This target is YhbY from a Marinimicrobia bacterium, a small RNA-binding protein linked to ribosome assembly; the stretch used here may be only one domain of it. The binder is a nanobody, a single antibody domain that touches its target mostly through three loops, CDR1, CDR2 and CDR3. Every structure and every verdict below came from a computer model, not from a laboratory measurement, so whether any of these designs really binds is unknown. Both chains are numbered sequentially from their first residue.

Target sequence: MNLTSKQRKFLKSKAHHLKPKVLIGKNNISEGVISSIDDSLNTNELIKVRFHEGKVTEDRKKMLADSLKCQVVGCIGKILILFRQNQDKDKQKIKI

Starting nanobody: EVQLVESGGGLVQAGGSLRLSCVASGIILRLRWMAWYRQPPGNERDWVATILGSRINYADSVKGRFTVSRDNAKNTLYLQMNSLEPEDTATYYCWDFQPEIWGQGTLVTVSS

The site on the target combined a greasy centre with a polar, charged rim. Ile29, Ile34, Phe51, Met63 and Leu64 supplied the greasy part. Around them sat Lys26, Asn27, Asn28, Glu31, Thr57, Asp59, Arg60, Asp66, Ser67 and Lys69. In the starting design, the binder's Trp33 in CDR1 and Phe97 in CDR3 covered much of the centre, while Trp95 in CDR3 lay against the target's Asp59, Arg60 and Met63. Each candidate below changed the working design, meaning the best one so far.

## Candidate 1: Gln98Arg

The mutation Gln98Arg, in CDR3, was predicted to be helpful, and it was carried forward. The binder's Gln98 had hydrogen-bonded to the backbone of the target's Gly25. Arg98 gave that up and lay against the target's Asn27 instead. Elsewhere, the binder's Asp60 formed a salt bridge with the target's Lys69, and its Glu100 was no longer crowded by the like charge of the target's Asp59. The longer side chain probably suited this polar edge, though the changes elsewhere may have mattered as much.

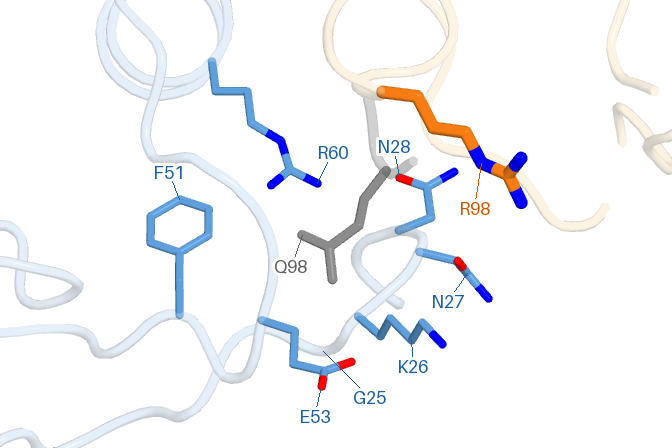
Close-up of Gln98Arg, with the old side chain in gray, the new one in orange and target residues in blue, including Gly25, Lys26 and Asn27. Dashes in these pictures mark polar contacts in a single prediction; a bond that most other predictions lack is treated as absent in the text.

## Candidate 2: Arg55Asn

Arg55Asn, in CDR2, was expected to hurt badly, so Arg55 stayed. In the working design, Arg55 rested against the target's Ile34. With Asn55 the model could not settle on a reliable placement for the nanobody, which leaves no new contacts to compare. Asn is shorter and offers less surface to a greasy neighbour, a likely part of the trouble, but the loss of one contact hardly accounts for so large a drop.

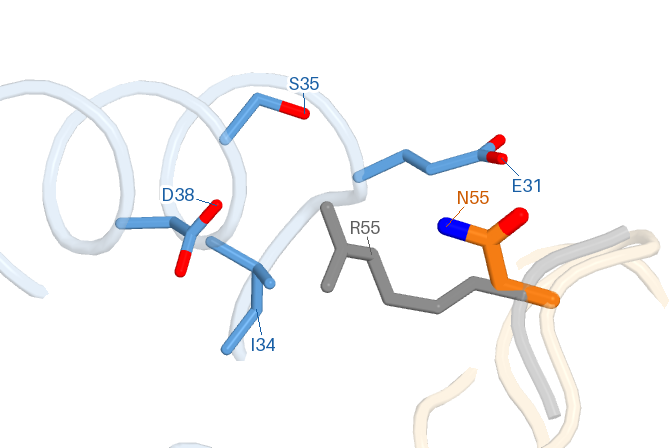
Close-up of Arg55Asn, laid onto the earlier design's pose, near target residues Glu31, Ile34, Ser35 and Asp38.

## Candidate 3: Trp95Asp

At the start of CDR3, Trp95Asp was predicted to be strongly harmful and was dropped. Trp95 had covered the target's Asp59, Arg60 and Met63 with its broad aromatic side chain. Asp95 left the model without a dependable pose. The inference is simple: a small, negative side chain cannot replace that aromatic surface, and it would bring its charge close to the target's own negative Asp59.

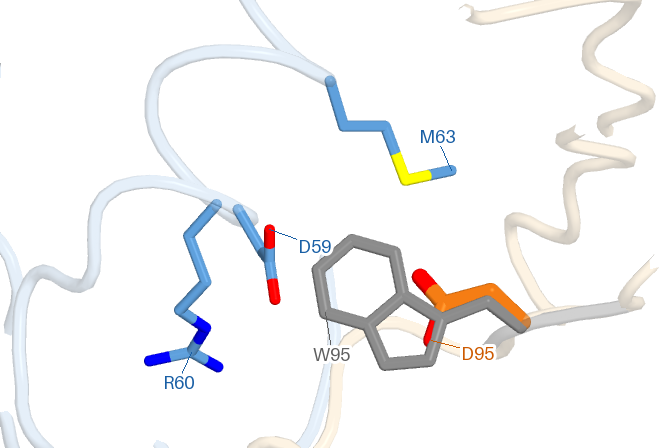
Close-up of Trp95Asp, laid onto the earlier design's pose, near target residues Asp59, Arg60 and Met63.

## Candidate 4: Gly53Arg

The mutation Gly53Arg, in CDR2, was predicted to be harmless; with no gain to show, it was not carried forward. Gly53 had only grazed the target's Glu31, and Arg53 did no more. Opposite charges might have been expected to pair here, yet no salt bridge appeared in the model. The binder's Thr50 lost its contact with the target's Met63, apparently at little cost.

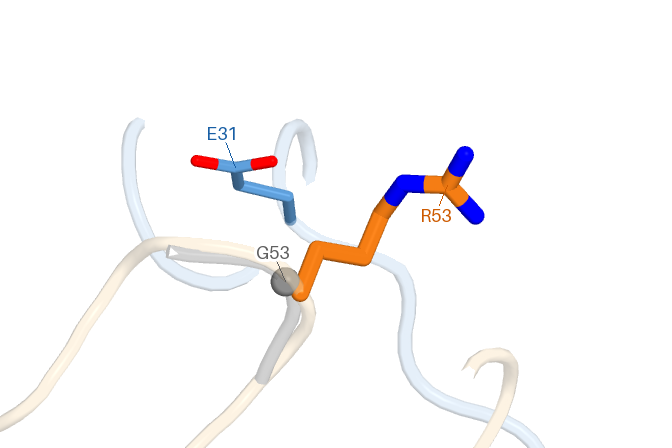
Close-up of Gly53Arg beside target residue Glu31.

## Candidate 5: Arg98Tyr

Arg98Tyr returned to the CDR3 position changed earlier, and it too was predicted to be harmless. The working design kept Arg98. Where Arg98 had touched the target's Asn27, Tyr98 lay against Lys26 and Arg60 and hydrogen-bonded to the backbone of Glu53. The binder's Glu100 gained a hydrogen bond to the target's Thr57 but again sat near Asp59, and Trp102 lost its contact with Asp59. One set of contacts seems to have been traded for another of similar worth.

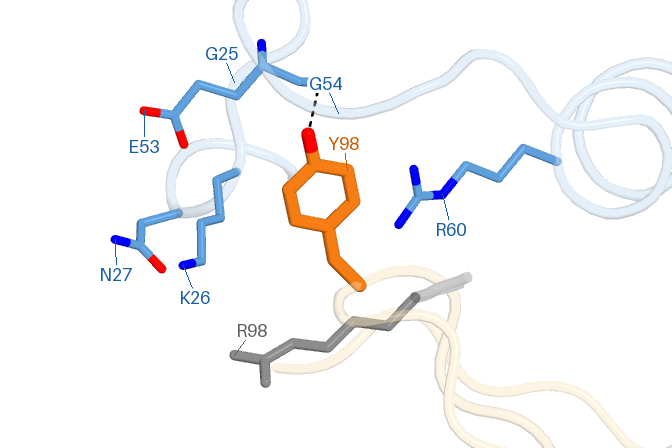
Close-up of Arg98Tyr near target residues Lys26, Asn27, Glu53 and Arg60.

## Candidate 6: Asp96Trp

Asp96Trp, in the middle of CDR3, was expected to hurt severely, and Asp96 was retained. The original side chain made only a glancing contact with the target's Asn28, so little seemed to be at stake. Even so, the model found no trustworthy pose for the Trp96 version. The old contacts do not explain this. A bulky aromatic may simply have been hard to fit into the loop, but that is a guess from size alone.

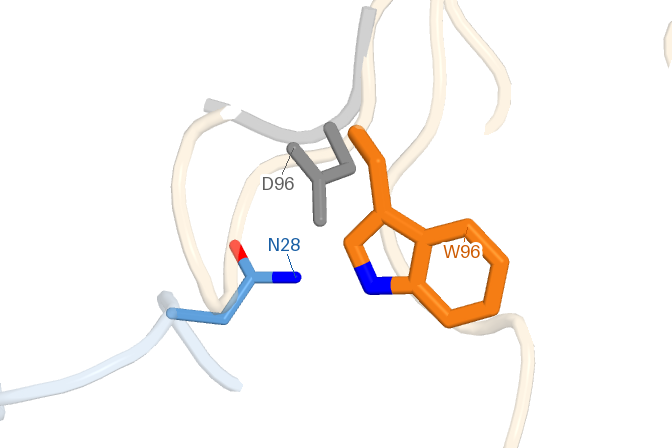
Close-up of Asp96Trp, laid onto the earlier design's pose, near target residue Asn28.

## Candidate 7: Phe97Trp

One aromatic replaced another in Phe97Trp, a CDR3 mutation that was predicted to be helpful. Trp97 therefore joined the working design. Phe97 had covered the target's Phe51, Arg60, Met63 and Leu64. Trp97 kept all four, added Ile29, and preserved the hydrogen bond from the binder's backbone to Arg60. Arg98 also gained a hydrogen bond to the backbone of the target's Lys26, and Glu100 regained one to Thr57, while the binder's Arg32 lost its bond to the backbone of Asn27. The larger aromatic surface plausibly covered more of the greasy centre.

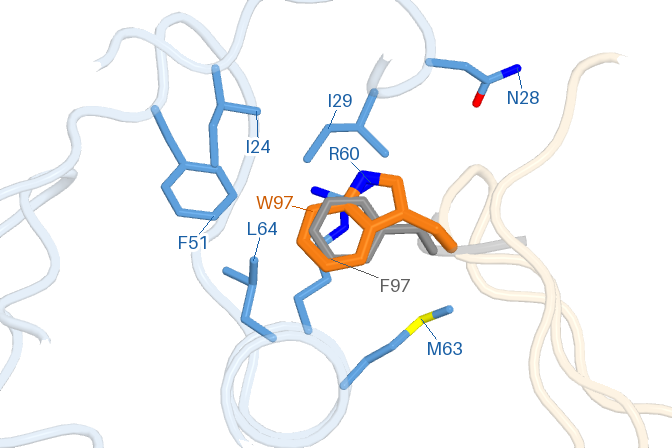
Close-up of Phe97Trp near target residues Ile29, Phe51, Arg60, Met63 and Leu64.

## Candidate 8: Gly53Gln

A second change at position 53, Gly53Gln, was predicted to be harmless, and Gly53 remained. This time the new side chain did reach the target: Gln53 lay against Glu31 and hydrogen-bonded to its backbone. The binder's Arg55 touched Glu31 as well. These extra contacts brought no predicted gain, and the contacts themselves do not show why. A new hydrogen bond in a model is not automatically an improvement.

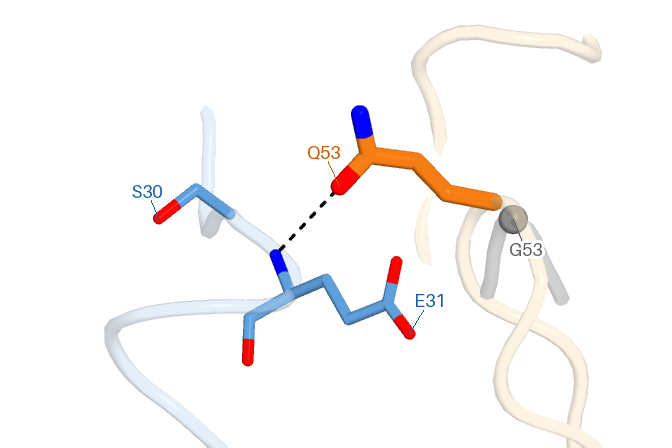
Close-up of Gly53Gln near target residues Ser30 and Glu31.

## Candidate 9: Arg55Trp

Arg55Trp, in CDR2, was expected to help, and Trp55 was carried forward. Arg55 had formed a salt bridge with the target's Asp38, a backbone hydrogen bond to Glu31 and a contact with Ile34. Trp55 gave up the two polar links, kept Ile34, and added Ser67 and Leu68. Nearby, the binder's Thr50 and Asn57 gained hydrogen bonds to Ser67, the latter to its backbone. The broad aromatic probably made better use of the greasy surface around Ile34 and Leu68.

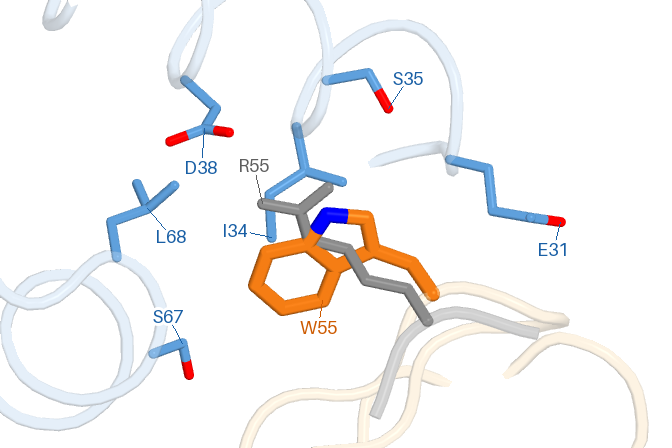
Close-up of Arg55Trp near target residues Glu31, Ile34, Asp38, Ser67 and Leu68.

## Candidate 10: Tyr58Asn

For Tyr58Asn, at the end of CDR2, the prediction was harmless, and Tyr58 was kept. The contact here was a hydrogen bond from the binder's own backbone to the target's Lys69, and it was present with either residue. Because the side chain did not make that bond, exchanging it could plausibly leave the interface much as it was. Arg98 gained a salt bridge with the target's Glu53, without a predicted benefit.

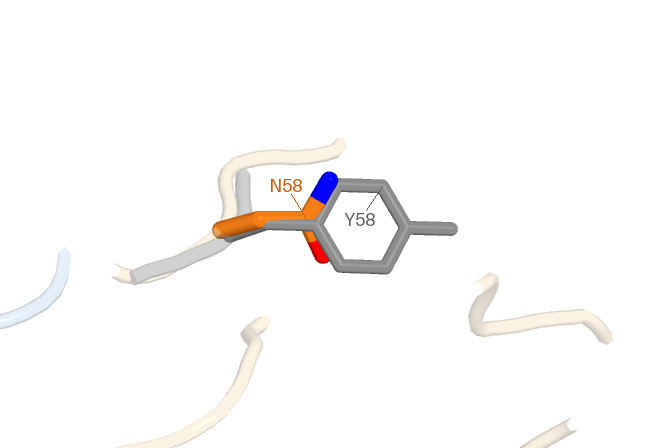
Close-up of Tyr58Asn, with no target residue close enough to be drawn.

## Candidate 11: Thr50Pro

Thr50Pro, in CDR2, was predicted to be severely harmful, so Thr50 stayed in place. Thr50 had both touched the target's Ser67 and hydrogen-bonded to it. With Pro50, the model no longer gave a pose worth trusting. Proline's side chain has no hydroxyl to make such a bond, and its rigid ring may also have disturbed the shape of the loop.

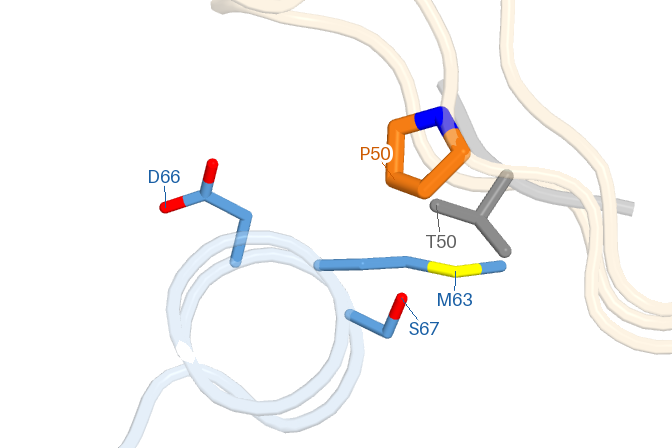
Close-up of Thr50Pro near target residues Met63, Asp66 and Ser67.

## Candidate 12: Ala35Val

The mutation Ala35Val, in CDR1, was predicted to be harmless, and the working design kept Ala35. Both side chains rested against the target's Met63. Val is only a little larger than Ala and equally greasy, which fits the small effect. The binder's Trp33 also picked up a contact with the target's Ser67, but no overall gain followed.

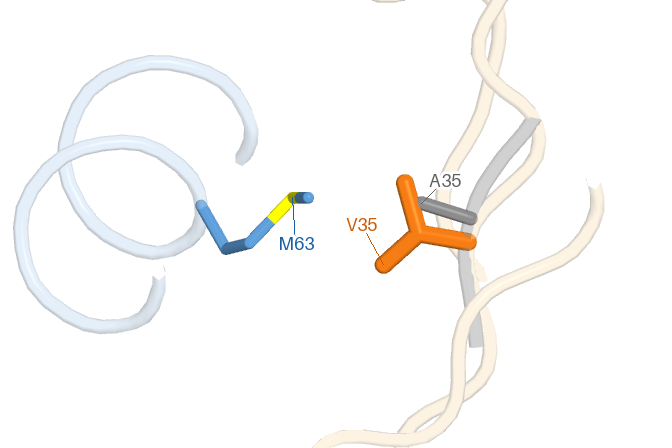
Close-up of Ala35Val near target residue Met63.

## Candidate 13: Trp33Leu/Trp55Thr

Two mutations were made together, Trp33Leu in CDR1 and Trp55Thr in CDR2, and the pair was expected to hurt badly. Neither was kept. Leu33 held on to the target's Ile29 and Met63 but lost Ile34 and Leu64. Thr55 hydrogen-bonded to Glu31 but gave up Ile34, Ser67 and Leu68. Trading two large aromatics for smaller side chains probably uncovered too much greasy surface. This candidate cannot say which change did more of the damage.

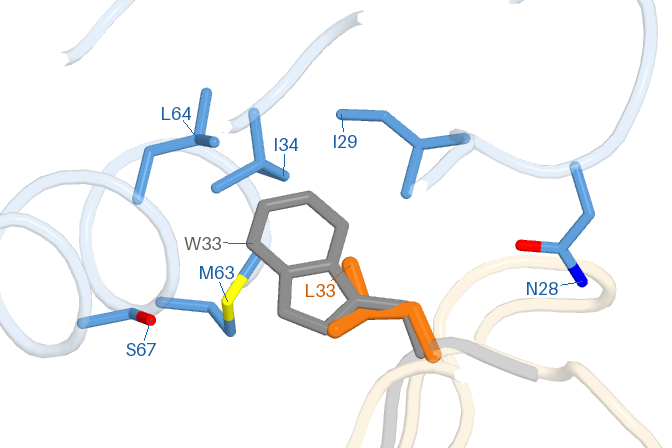
Close-up of Trp33Leu near target residues Asn28, Ile29, Ile34, Met63 and Leu64.

## Candidate 14: Ala35Tyr

Position 35 was changed again, this time by Ala35Tyr, which was predicted to be harmful; Ala35 was retained. Tyr35 still touched the target's Met63, so the direct contact survived. Its neighbours fared less well: the binder's Trp33 lost Met63, Tyr37 lost Lys62 and Trp95 lost Arg60. Val had been tolerated here, so the much greater bulk of Tyr is the likelier cause, perhaps by pushing those neighbours aside.

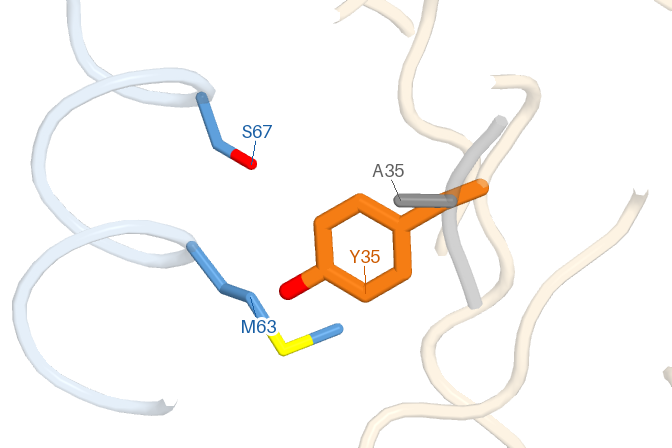
Close-up of Ala35Tyr near target residues Met63 and Ser67.

## Candidate 15: Leu31Arg

Leu31Arg, in CDR1, was predicted to be harmless and was not carried forward. Neither Leu31 nor Arg31 held a lasting contact with the target. A side chain that does not take part in the interface has little to lose when it is replaced, even by one as different as a charged Arg.

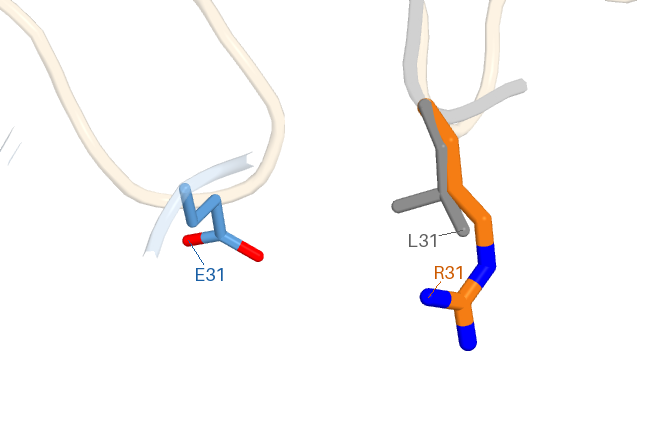
Close-up of Leu31Arg, with target residue Glu31 drawn.

## Candidate 16: Thr50Trp/Glu100Thr

Thr50Trp in CDR2 and Glu100Thr in CDR3 were tried as a pair, and together they were expected to hurt severely. Both were dropped. Trp50 kept the contact and hydrogen bond to the target's Ser67. Glu100 had bonded to Thr57 and formed a salt bridge with Arg60, despite sitting near the like charge of Asp59; Thr100 only touched Asp59. Losing the charge that paired with Arg60 is one plausible reason, but the bulk of Trp50 may have contributed too.

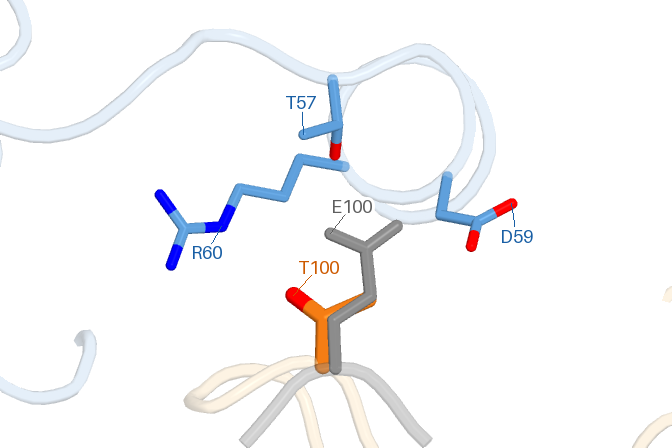
Close-up of Glu100Thr near target residues Thr57, Asp59 and Arg60.

## Candidate 17: Arg30Pro/Trp33Ser

Arg30Pro and Trp33Ser, both in CDR1, were predicted to be helpful as a pair, and both entered the working design. Position 30 had no lasting contact before or after. Trp33 had covered the target's Ile29, Ile34, Met63 and Leu64; Ser33 instead hydrogen-bonded to Asn28 and to the backbone of Ile29. The binder's Trp97 gained Asn28 and Leu64. Perhaps the smaller Ser left Trp97 more room, but the two mutations were never separated.

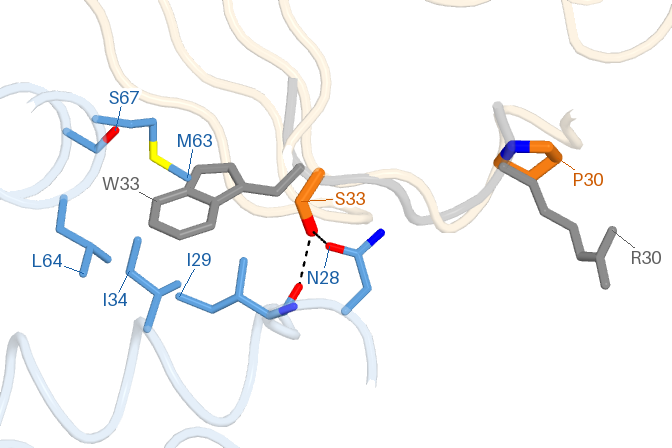
Close-up of Trp33Ser/Arg30Pro near target residues Asn28, Ile29, Ile34, Met63 and Leu64.

## The overall best

The last working design was also the best overall, and it was predicted to be far better than the start. It carried five mutations: Arg30Pro, Trp33Ser, Arg55Trp, Phe97Trp and Gln98Arg.

Final nanobody: EVQLVESGGGLVQAGGSLRLSCVASGIILPLRSMAWYRQPPGNERDWVATILGSWINYADSVKGRFTVSRDNAKNTLYLQMNSLEPEDTATYYCWDWRPEIWGQGTLVTVSS

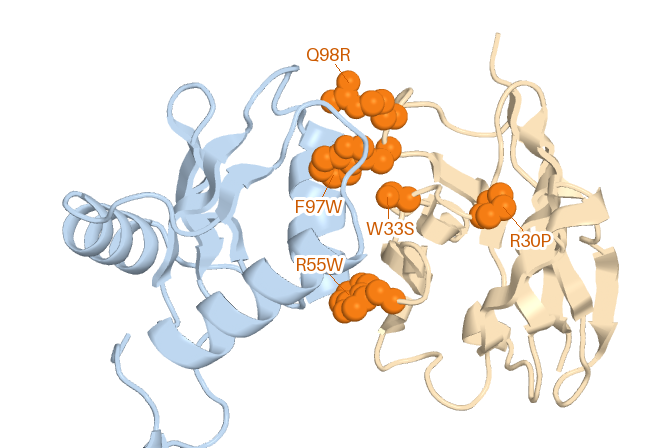
The whole final complex, with the target in pale blue, the binder in pale orange and the side chains that differ from the start as orange spheres.

## What this target wants from a binder

The predictions favored large aromatics over the greasy centre. At position 97, Trp did better than Phe, covering the target's Ile29, Phe51, Arg60, Met63 and Leu64. Trp95 was worth keeping against Asp59, Arg60 and Met63, and Asp was a poor choice there. At position 55, Trp was preferred to Arg, and Asn was to be avoided; Thr also appeared in a failing pair.

Not every position needed bulk. Position 35 accepted Ala or Val but not Tyr, and Trp was poorly predicted at 96. Ser33 belonged to a helpful pair, so Trp33 was not essential in that setting, although Ser33's own share is unknown.

Around the rim, the predictions favored polar partners. Thr50 suited the target's Ser67, and Pro there was to be avoided. Arg98 improved on Gln, with Tyr about as good. Glu100 could pair with Arg60 and Thr57, but its importance was tested only alongside Thr50Trp. Positions 31, 53 and 58 tolerated the changes tried, so they offered freedom more than gain.